The target, a predicted transcriptional regulator from Actinomycetes: MAGQRRRASGELELDVLRVLWSNDVALTAKEIQEVFAEPVPAYTTILTTLERLRAKGDVVRAGEGSRGFRFTAAHSESEHTSRVMLSQLATSTDRSAALLKFAGNLDARDVDLLRDALTPRRARRRSD

The starting design, a 74-residue minibinder: SSNMTIPELEARENELEGRLIYLLDGKYSAKKALEHEGIGSEQEIENYKRELAITEKAYAKTARDLKAARRAAQ

Computed backbone of the complex, before any changes:
């Protein structure tokens, strides 16, 4: 039992979120646990992870006493990724250096996506 | 005397899950109150941990009993 808890805490949190993002419906803790390959996290480890994610605002818990509690991801995977990236940038002592390194490491496709997203287009509220 | 039916075991499993969630919420709140406001004590957090351990064991037993009952019914 004890030897199966060698997964890092951040790894388990992300794996739980991936399970939730892969499903269109709210899942019970048992349903989430059932998706894991060996070594399967203990049931209460899954619950502890879900509580940590809920406290961070990454998971929403809905309760039905007779049917147990169910969980959904609070954000899509893309929204979660955006939040993590912005959080890391916000804690950087030198934001300009971090942004320049980030930009310098983007591949051409990501550069094009970012340029298109940042380049103003004729917006409806600017139509004359 | 304590031969629970499958529906009774399912209900108990749900009850114990709810208690685990309540205790986890309580432990989190107690930690935040102590850490950020100096309210409460480390003993309160330890009491939650103790109750969690007890409740986890009860849940695991109920889950095993439910699995065994379902196999016996097949």
């Amino acid at each position: 039992m004890a030897g199966q808890r060698r997964r890092a805490s951040g790894e388990l949190e992300l794996d739980v979120l991936r399970v939730l993002w892969s499903n269109d419906v709210a899942l019970t803790a048992k349903e989430i646990q059932e998706v894991f390959a060996e070594p399967v996290p203990a049931y209460t480890t899954i619950l502890t992870t879900l509580e940590r994610l809920r406290a961070k605002g990454d998971v929403v818990r809905a309760g039905e006493g007779s049917r147990g509690f169910r969980f959904t991801a609070a954000h899509s995977e893309s929204e979660h990724t955006s939040r993590v990236m912005l959080s890391q940038l916000a804690t950087s002592t030198d934001r300009s250096a971090a942004l320049l390194k980030f930009a310098g490491n983007l591949d051409a496709r990501d550069v094009d996506l970012l340029r298109d997203a940042l380049t103003p287009r004729r917006a409806r509220r600017r139509s004359d | 005397s304590s031969n629970m039916t499958i529906p009774e075991l399912e209900a108990r499993e749900n009850e114990l899950e709810g208690r685990l969630i309540y205790l986890l919420d309580g432990k989190y709140s107690a930690k935040k109150a102590l850490e950020h406001e100096g309210i409460g004590s480390e003993q309160e957090i330890e009491n939650y941990k103790r109750e969690l351990a007890i409740t986890e064991k009860a849940y695991a037993k109920t889950a095993r009993d439910l699995k065994a009952a379902r196999r016996a019914a097949q």

The site centred on target Tyr43, Thr44, Leu47 and Thr48, a helical patch bordered by charged Lys30, Glu51 and Arg61 and by a loop from Gly65 to Phe69. The binder's first helix made most of the contacts, and its second reached target Tyr43 and Thr44. All structures and binding outcomes here were computed, not measured.

## Design 1: E17N+E56D

The E17N+E56D variant's predicted affinity was far lower than that of the start, which remained the running best. Binder Glu17 had hydrogen-bonded to target Tyr43 and the Phe69 backbone, and binder Glu56 to target Thr44. The variant could not be placed reliably. Shorter side chains may have left those partners out of reach.

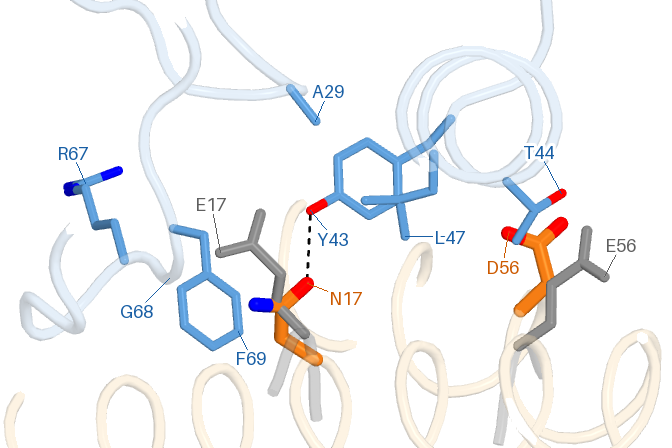
E17N+E56D near target Tyr43, Thr44 and Phe69, with old side chains gray, new ones orange and target residues blue. These views use one predicted model apiece and draw its polar contacts as dashes; the discussion ignores those that don't recur across predictions.

## Design 2: I21V+E56W

With I21V+E56W, modelled affinity sank far below the running best. Binder Ile21 had rested against target Leu47, Arg61 and Phe69, and no dependable complex emerged afterwards. Valine may have underfilled that space, or tryptophan may have crowded target Thr44 where glutamate had hydrogen-bonded.

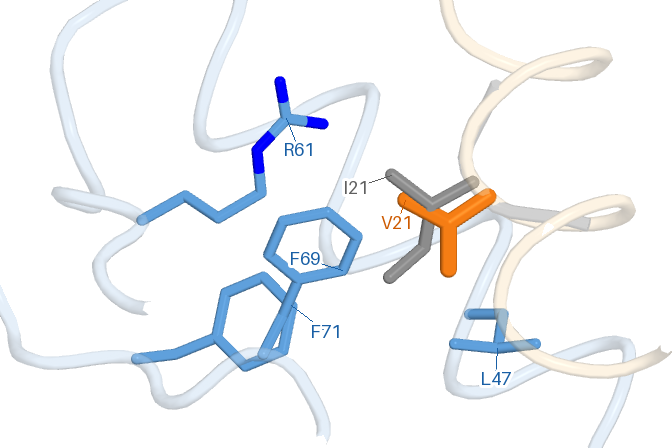
I21V beside target Leu47, Arg61, Phe69 and Phe71.

## Design 3: L20R+L24Q

For L20R+L24Q, the computed call was far worse. Both binder leucines had covered target Leu47, with Leu24 also meeting target Thr48 and Glu51. The variant's position was uncertain, but burying charged or polar groups against a hydrophobic side chain is usually costly.

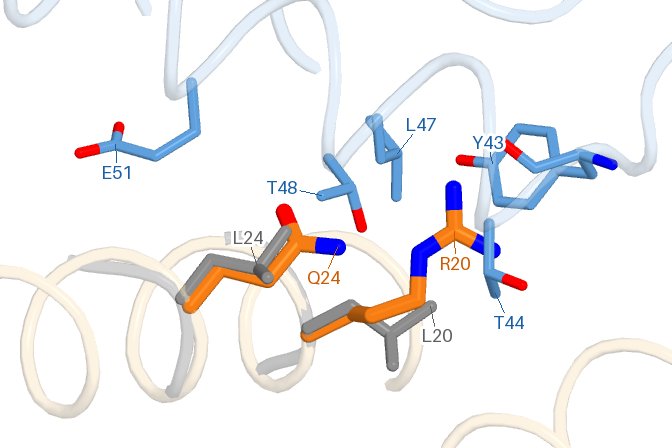
L20R+L24Q laid onto the earlier pose, near target Leu47, Thr48 and Glu51.

## Design 4: L24R+E56T

L24R+E56T versus the running best gave a large predicted advantage to the running best. No convincing arrangement was found. Arginine plausibly suited target Leu47 poorly, while threonine may have been too short to keep the hydrogen bond to target Thr44.

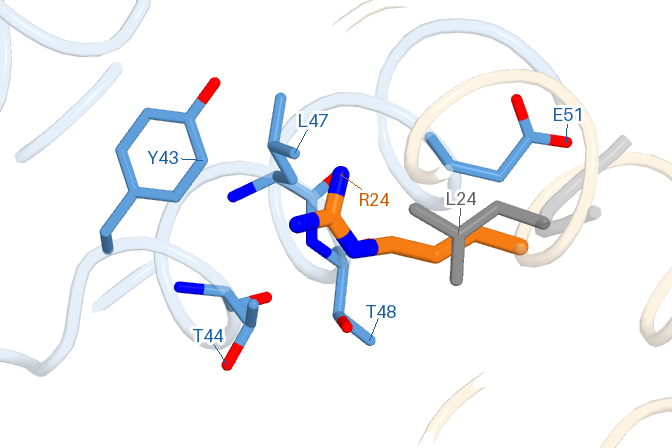
L24R laid onto the earlier pose, near target Leu47, Thr48 and Glu51.

## Design 5: E13K+Y28E

The E13K+Y28E variant's computed affinity was lower than the running best's. Binder Glu13 had formed a salt bridge with target Lys30, and binder Tyr28 had leaned on target Ala55. The new contacts were unresolved, though lysine facing lysine would be expected to turn attraction into repulsion.

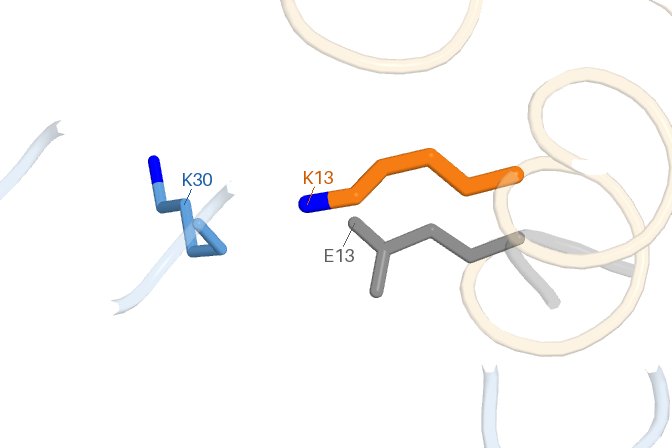
E13K beside target Lys30.

## Design 6: L24G

With L24G, predicted affinity fell far below the running best, and the binder had no settled placement. Glycine removed the side chain that had met target Leu47, Thr48 and Glu51. This lone edit showed that the position mattered, probably through packing, although glycine also destabilizes helices.

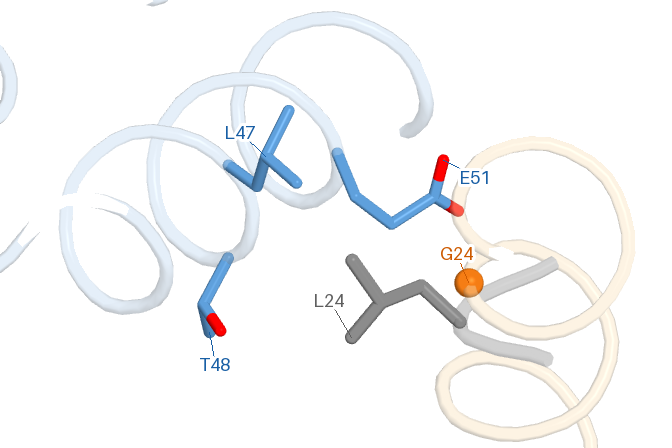
L24G laid onto the earlier pose, with target Leu47, Thr48 and Glu51.

## Design 7: E13Q+Y28K

The modelled call on E13Q+Y28K was far worse. No trustworthy complex was available to explain it. Neutral glutamine could not keep the salt bridge to target Lys30, and lysine replaced the ring beside target Ala55 with a positive charge; either may have contributed.

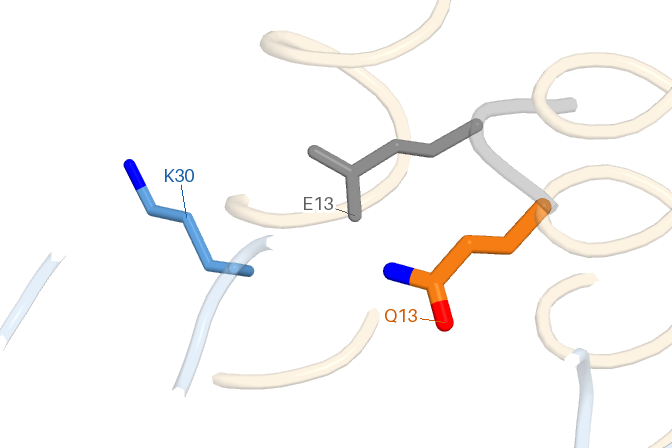
E13Q beside target Lys30.

## Design 8: D25E

D25E versus the running best gave the predicted advantage to the variant, and the edit was carried forward. Binder Asp25 had paired with target Arg61 while sitting near the like charge of target Glu51. Glutamate retained both features, packed against Glu51 and added a salt bridge to target Arg54. The extra methylene apparently supplied useful reach.

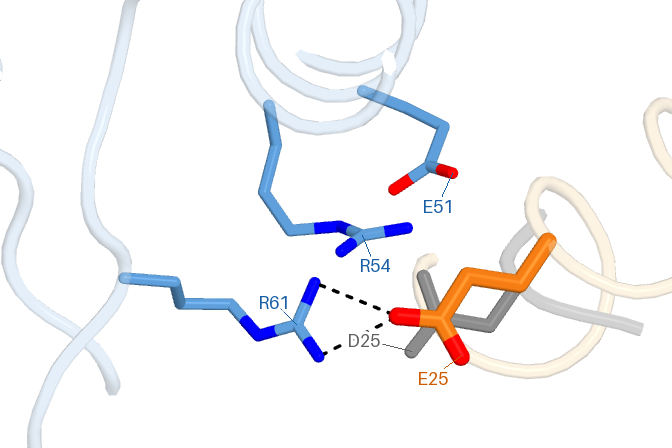
D25E among target Glu51, Arg54 and Arg61.

## Design 9: L20M+Y59E

The L20M+Y59E variant's predicted affinity was higher, making it the running best. Binder Met20 extended leucine's contact with target Leu47 to Tyr43. On the second helix, Glu59 still lay against target Tyr43, as tyrosine had, and gained a salt bridge to target Lys30. Broader packing, charge pairing or both could have helped.

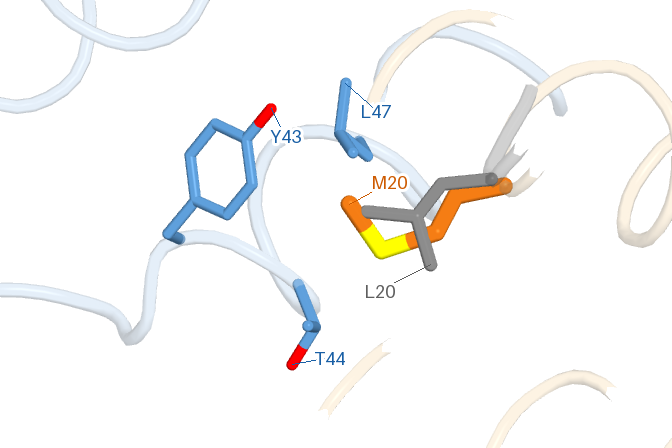
L20M beside target Tyr43, Thr44 and Leu47.

## Design 10: E13W+E25H

With E13W+E25H, computed affinity dropped below the running best. Binder position 13 traded its salt bridge with target Lys30 for packing against Tyr43. Binder His25 hydrogen-bonded to target Glu51 but lacked the bridges to Arg54 and Arg61. Binder Met20 shifted from target Tyr43 to Thr44, and binder Glu59 exchanged its bridge to target Lys30 for a hydrogen bond to Tyr43. The lost charge pairs probably outweighed the gains.

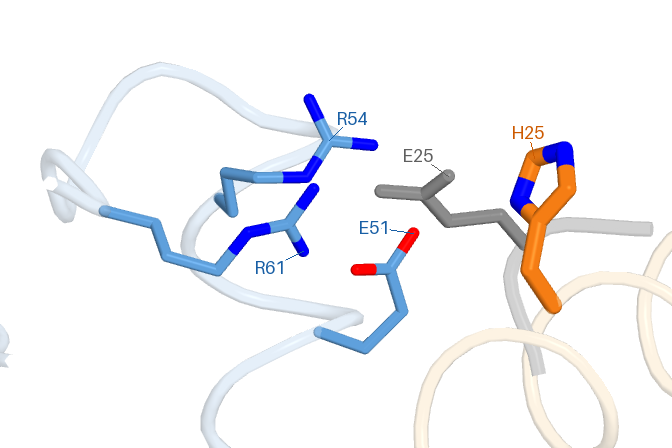
E25H among target Glu51, Arg54 and Arg61.

## Design 11: E17D+E25N

For E17D+E25N, the predicted call was far worse, with no reliable docking. Binder Glu17 had hydrogen-bonded to target Tyr43 and lain against it and Leu47. Aspartate kept the charge with less reach, while binder Asn25 lacked the charge that had engaged the target arginines. Either loss could have been responsible.

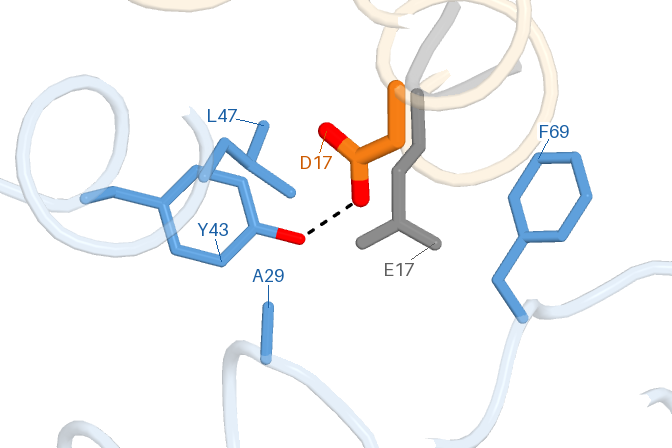
E17D near target Ala29, Tyr43, Leu47 and Phe69.

## Design 12: Y28E+A63W

Y28E+A63W held the modelled advantage over the running best, and both edits were kept. Binder Glu28 gave up tyrosine's contact with target Ala55 and found no stable partner. Binder Trp63 lay against target Lys30, which alanine had only grazed, and binder Met20 gained target Thr44. A broad ring against lysine's aliphatic stem was a plausible benefit, though it was never tested alone.

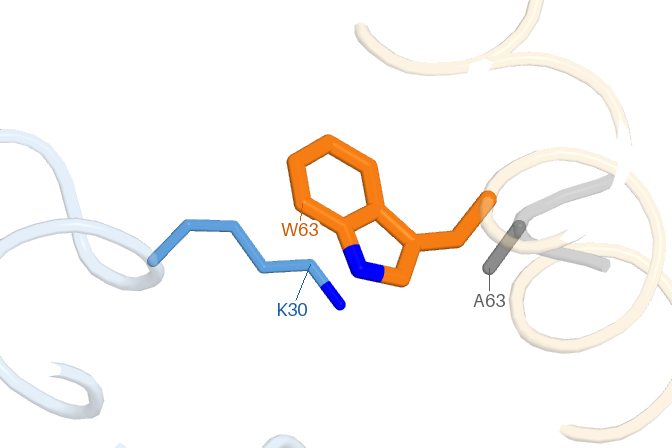
A63W beside target Lys30.

## Design 13: E13M+E59R

The E13M+E59R variant's expected affinity was far lower than the running best's. Binder Glu13 by then only brushed target Lys30 and Tyr43, and methionine made no lasting contact. Binder Arg59 still met target Tyr43 but lost the salt bridge to Lys30, making charge reversal the likelier cause.

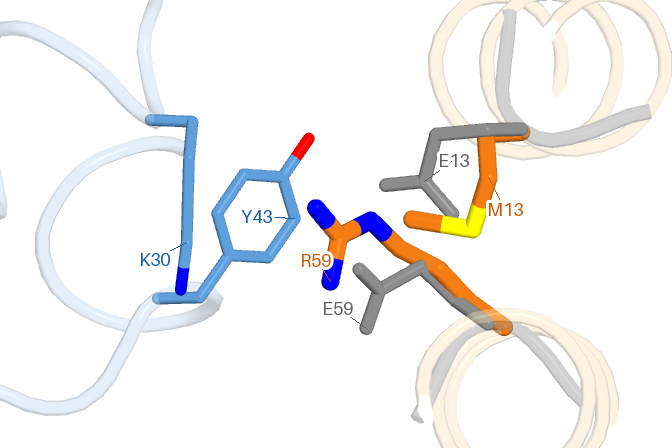
E13M+E59R near target Lys30 and Tyr43.

## Design 14: G18A

With G18A, predicted affinity stayed about level with the running best, and glycine was retained. Binder Gly18 had skimmed target Phe69; alanine lightly touched both that residue and target Gly65. The added methyl apparently buried too little surface to matter.

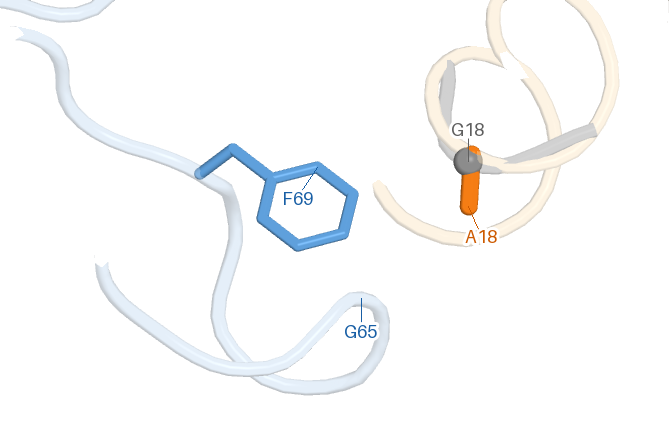
G18A near target Gly65 and Phe69.

## Design 15: M20L+L24I

The computed call on M20L+L24I was better, and both edits were carried forward. Restored binder Leu20 kept methionine's contacts with target Tyr43, Thr44 and Leu47. Binder Leu24 had by then met only target Leu47, whereas isoleucine also reached Thr48 and Glu51. Binder Glu28 gained a salt bridge to target Arg52, although binder Lys31 came near that same positive charge and binder Glu17 lost its packing against target Leu47. The helix may have settled into a better overall fit.

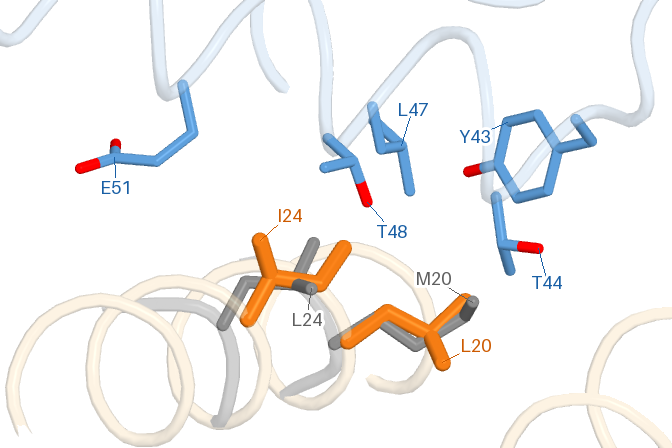
M20L+L24I against target Tyr43, Thr44, Leu47, Thr48 and Glu51.

## Design 16: E25R

E25R versus the running best was roughly a tie in predicted binding, so glutamate stayed. Binder Glu25 had paired with target Arg61 beside the like-charged Glu51. Arginine instead paired with target Glu51 and faced the like charges of Arg54 and Arg61, while binder Glu17 gained packing against target Tyr43 and Leu47. These exchanges seemingly cancelled.

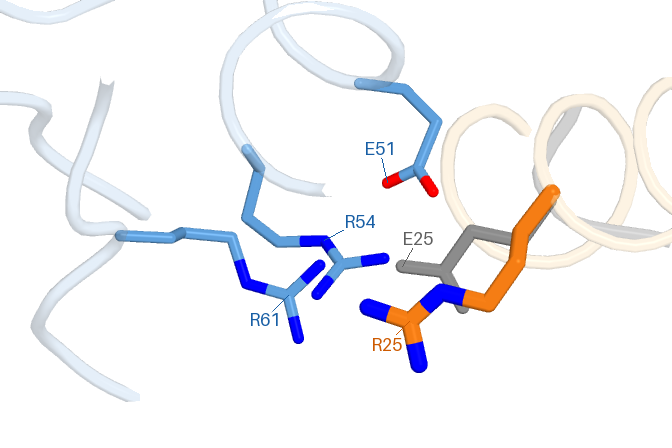
E25R among target Glu51, Arg54 and Arg61.

## What the target wants

The overall best was design 15: SSNMTIPELEARENELEGRLIYLIEGKESAKKALEHEGIGSEQEIENYKRELAITEKAEAKTWRDLKAARRAAQ

It carried L24I+D25E+Y28E+Y59E+A63W, had a confidently modelled interface and was predicted to bind far better than the start.

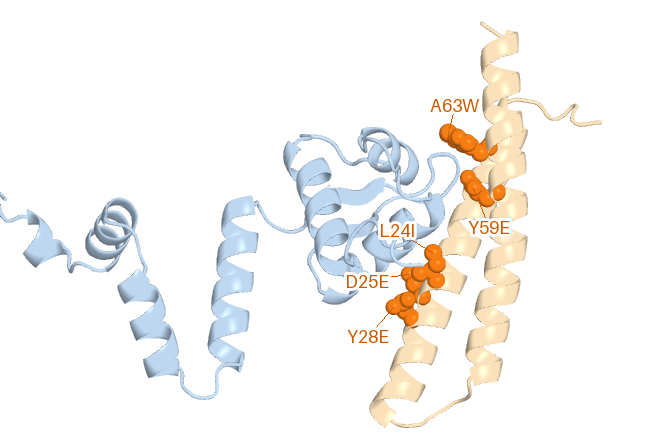
The final complex, with the target pale blue, the binder pale orange and side chains that differ from the start as orange spheres.

The predictions favored a hydrophobic centre over target Leu47: leucine or methionine at binder position 20, isoleucine at 21, and isoleucine or leucine at 24. Around it, the best design kept hydrogen bonds from binder Asn14, Glu17 and Glu56 to the target's Ser66 backbone, Tyr43 and Thr44, respectively.

At the rim, they favored binder Glu59 and Trp63 beside target Lys30, and a long charged residue at binder position 25, where mixed target charges accommodated glutamate or arginine. Binder Glu28 eventually paired with target Arg52, but appeared in both losing and winning designs, so its own value remained uncertain.

They disfavored glycine at binder position 24, along with designs that made the centre polar, shortened positions 17, 21 or 56, removed the charge at 25, or put positive charge near target Lys30. Apart from the glycine, those warnings came from paired edits and could not be pinned on a single change.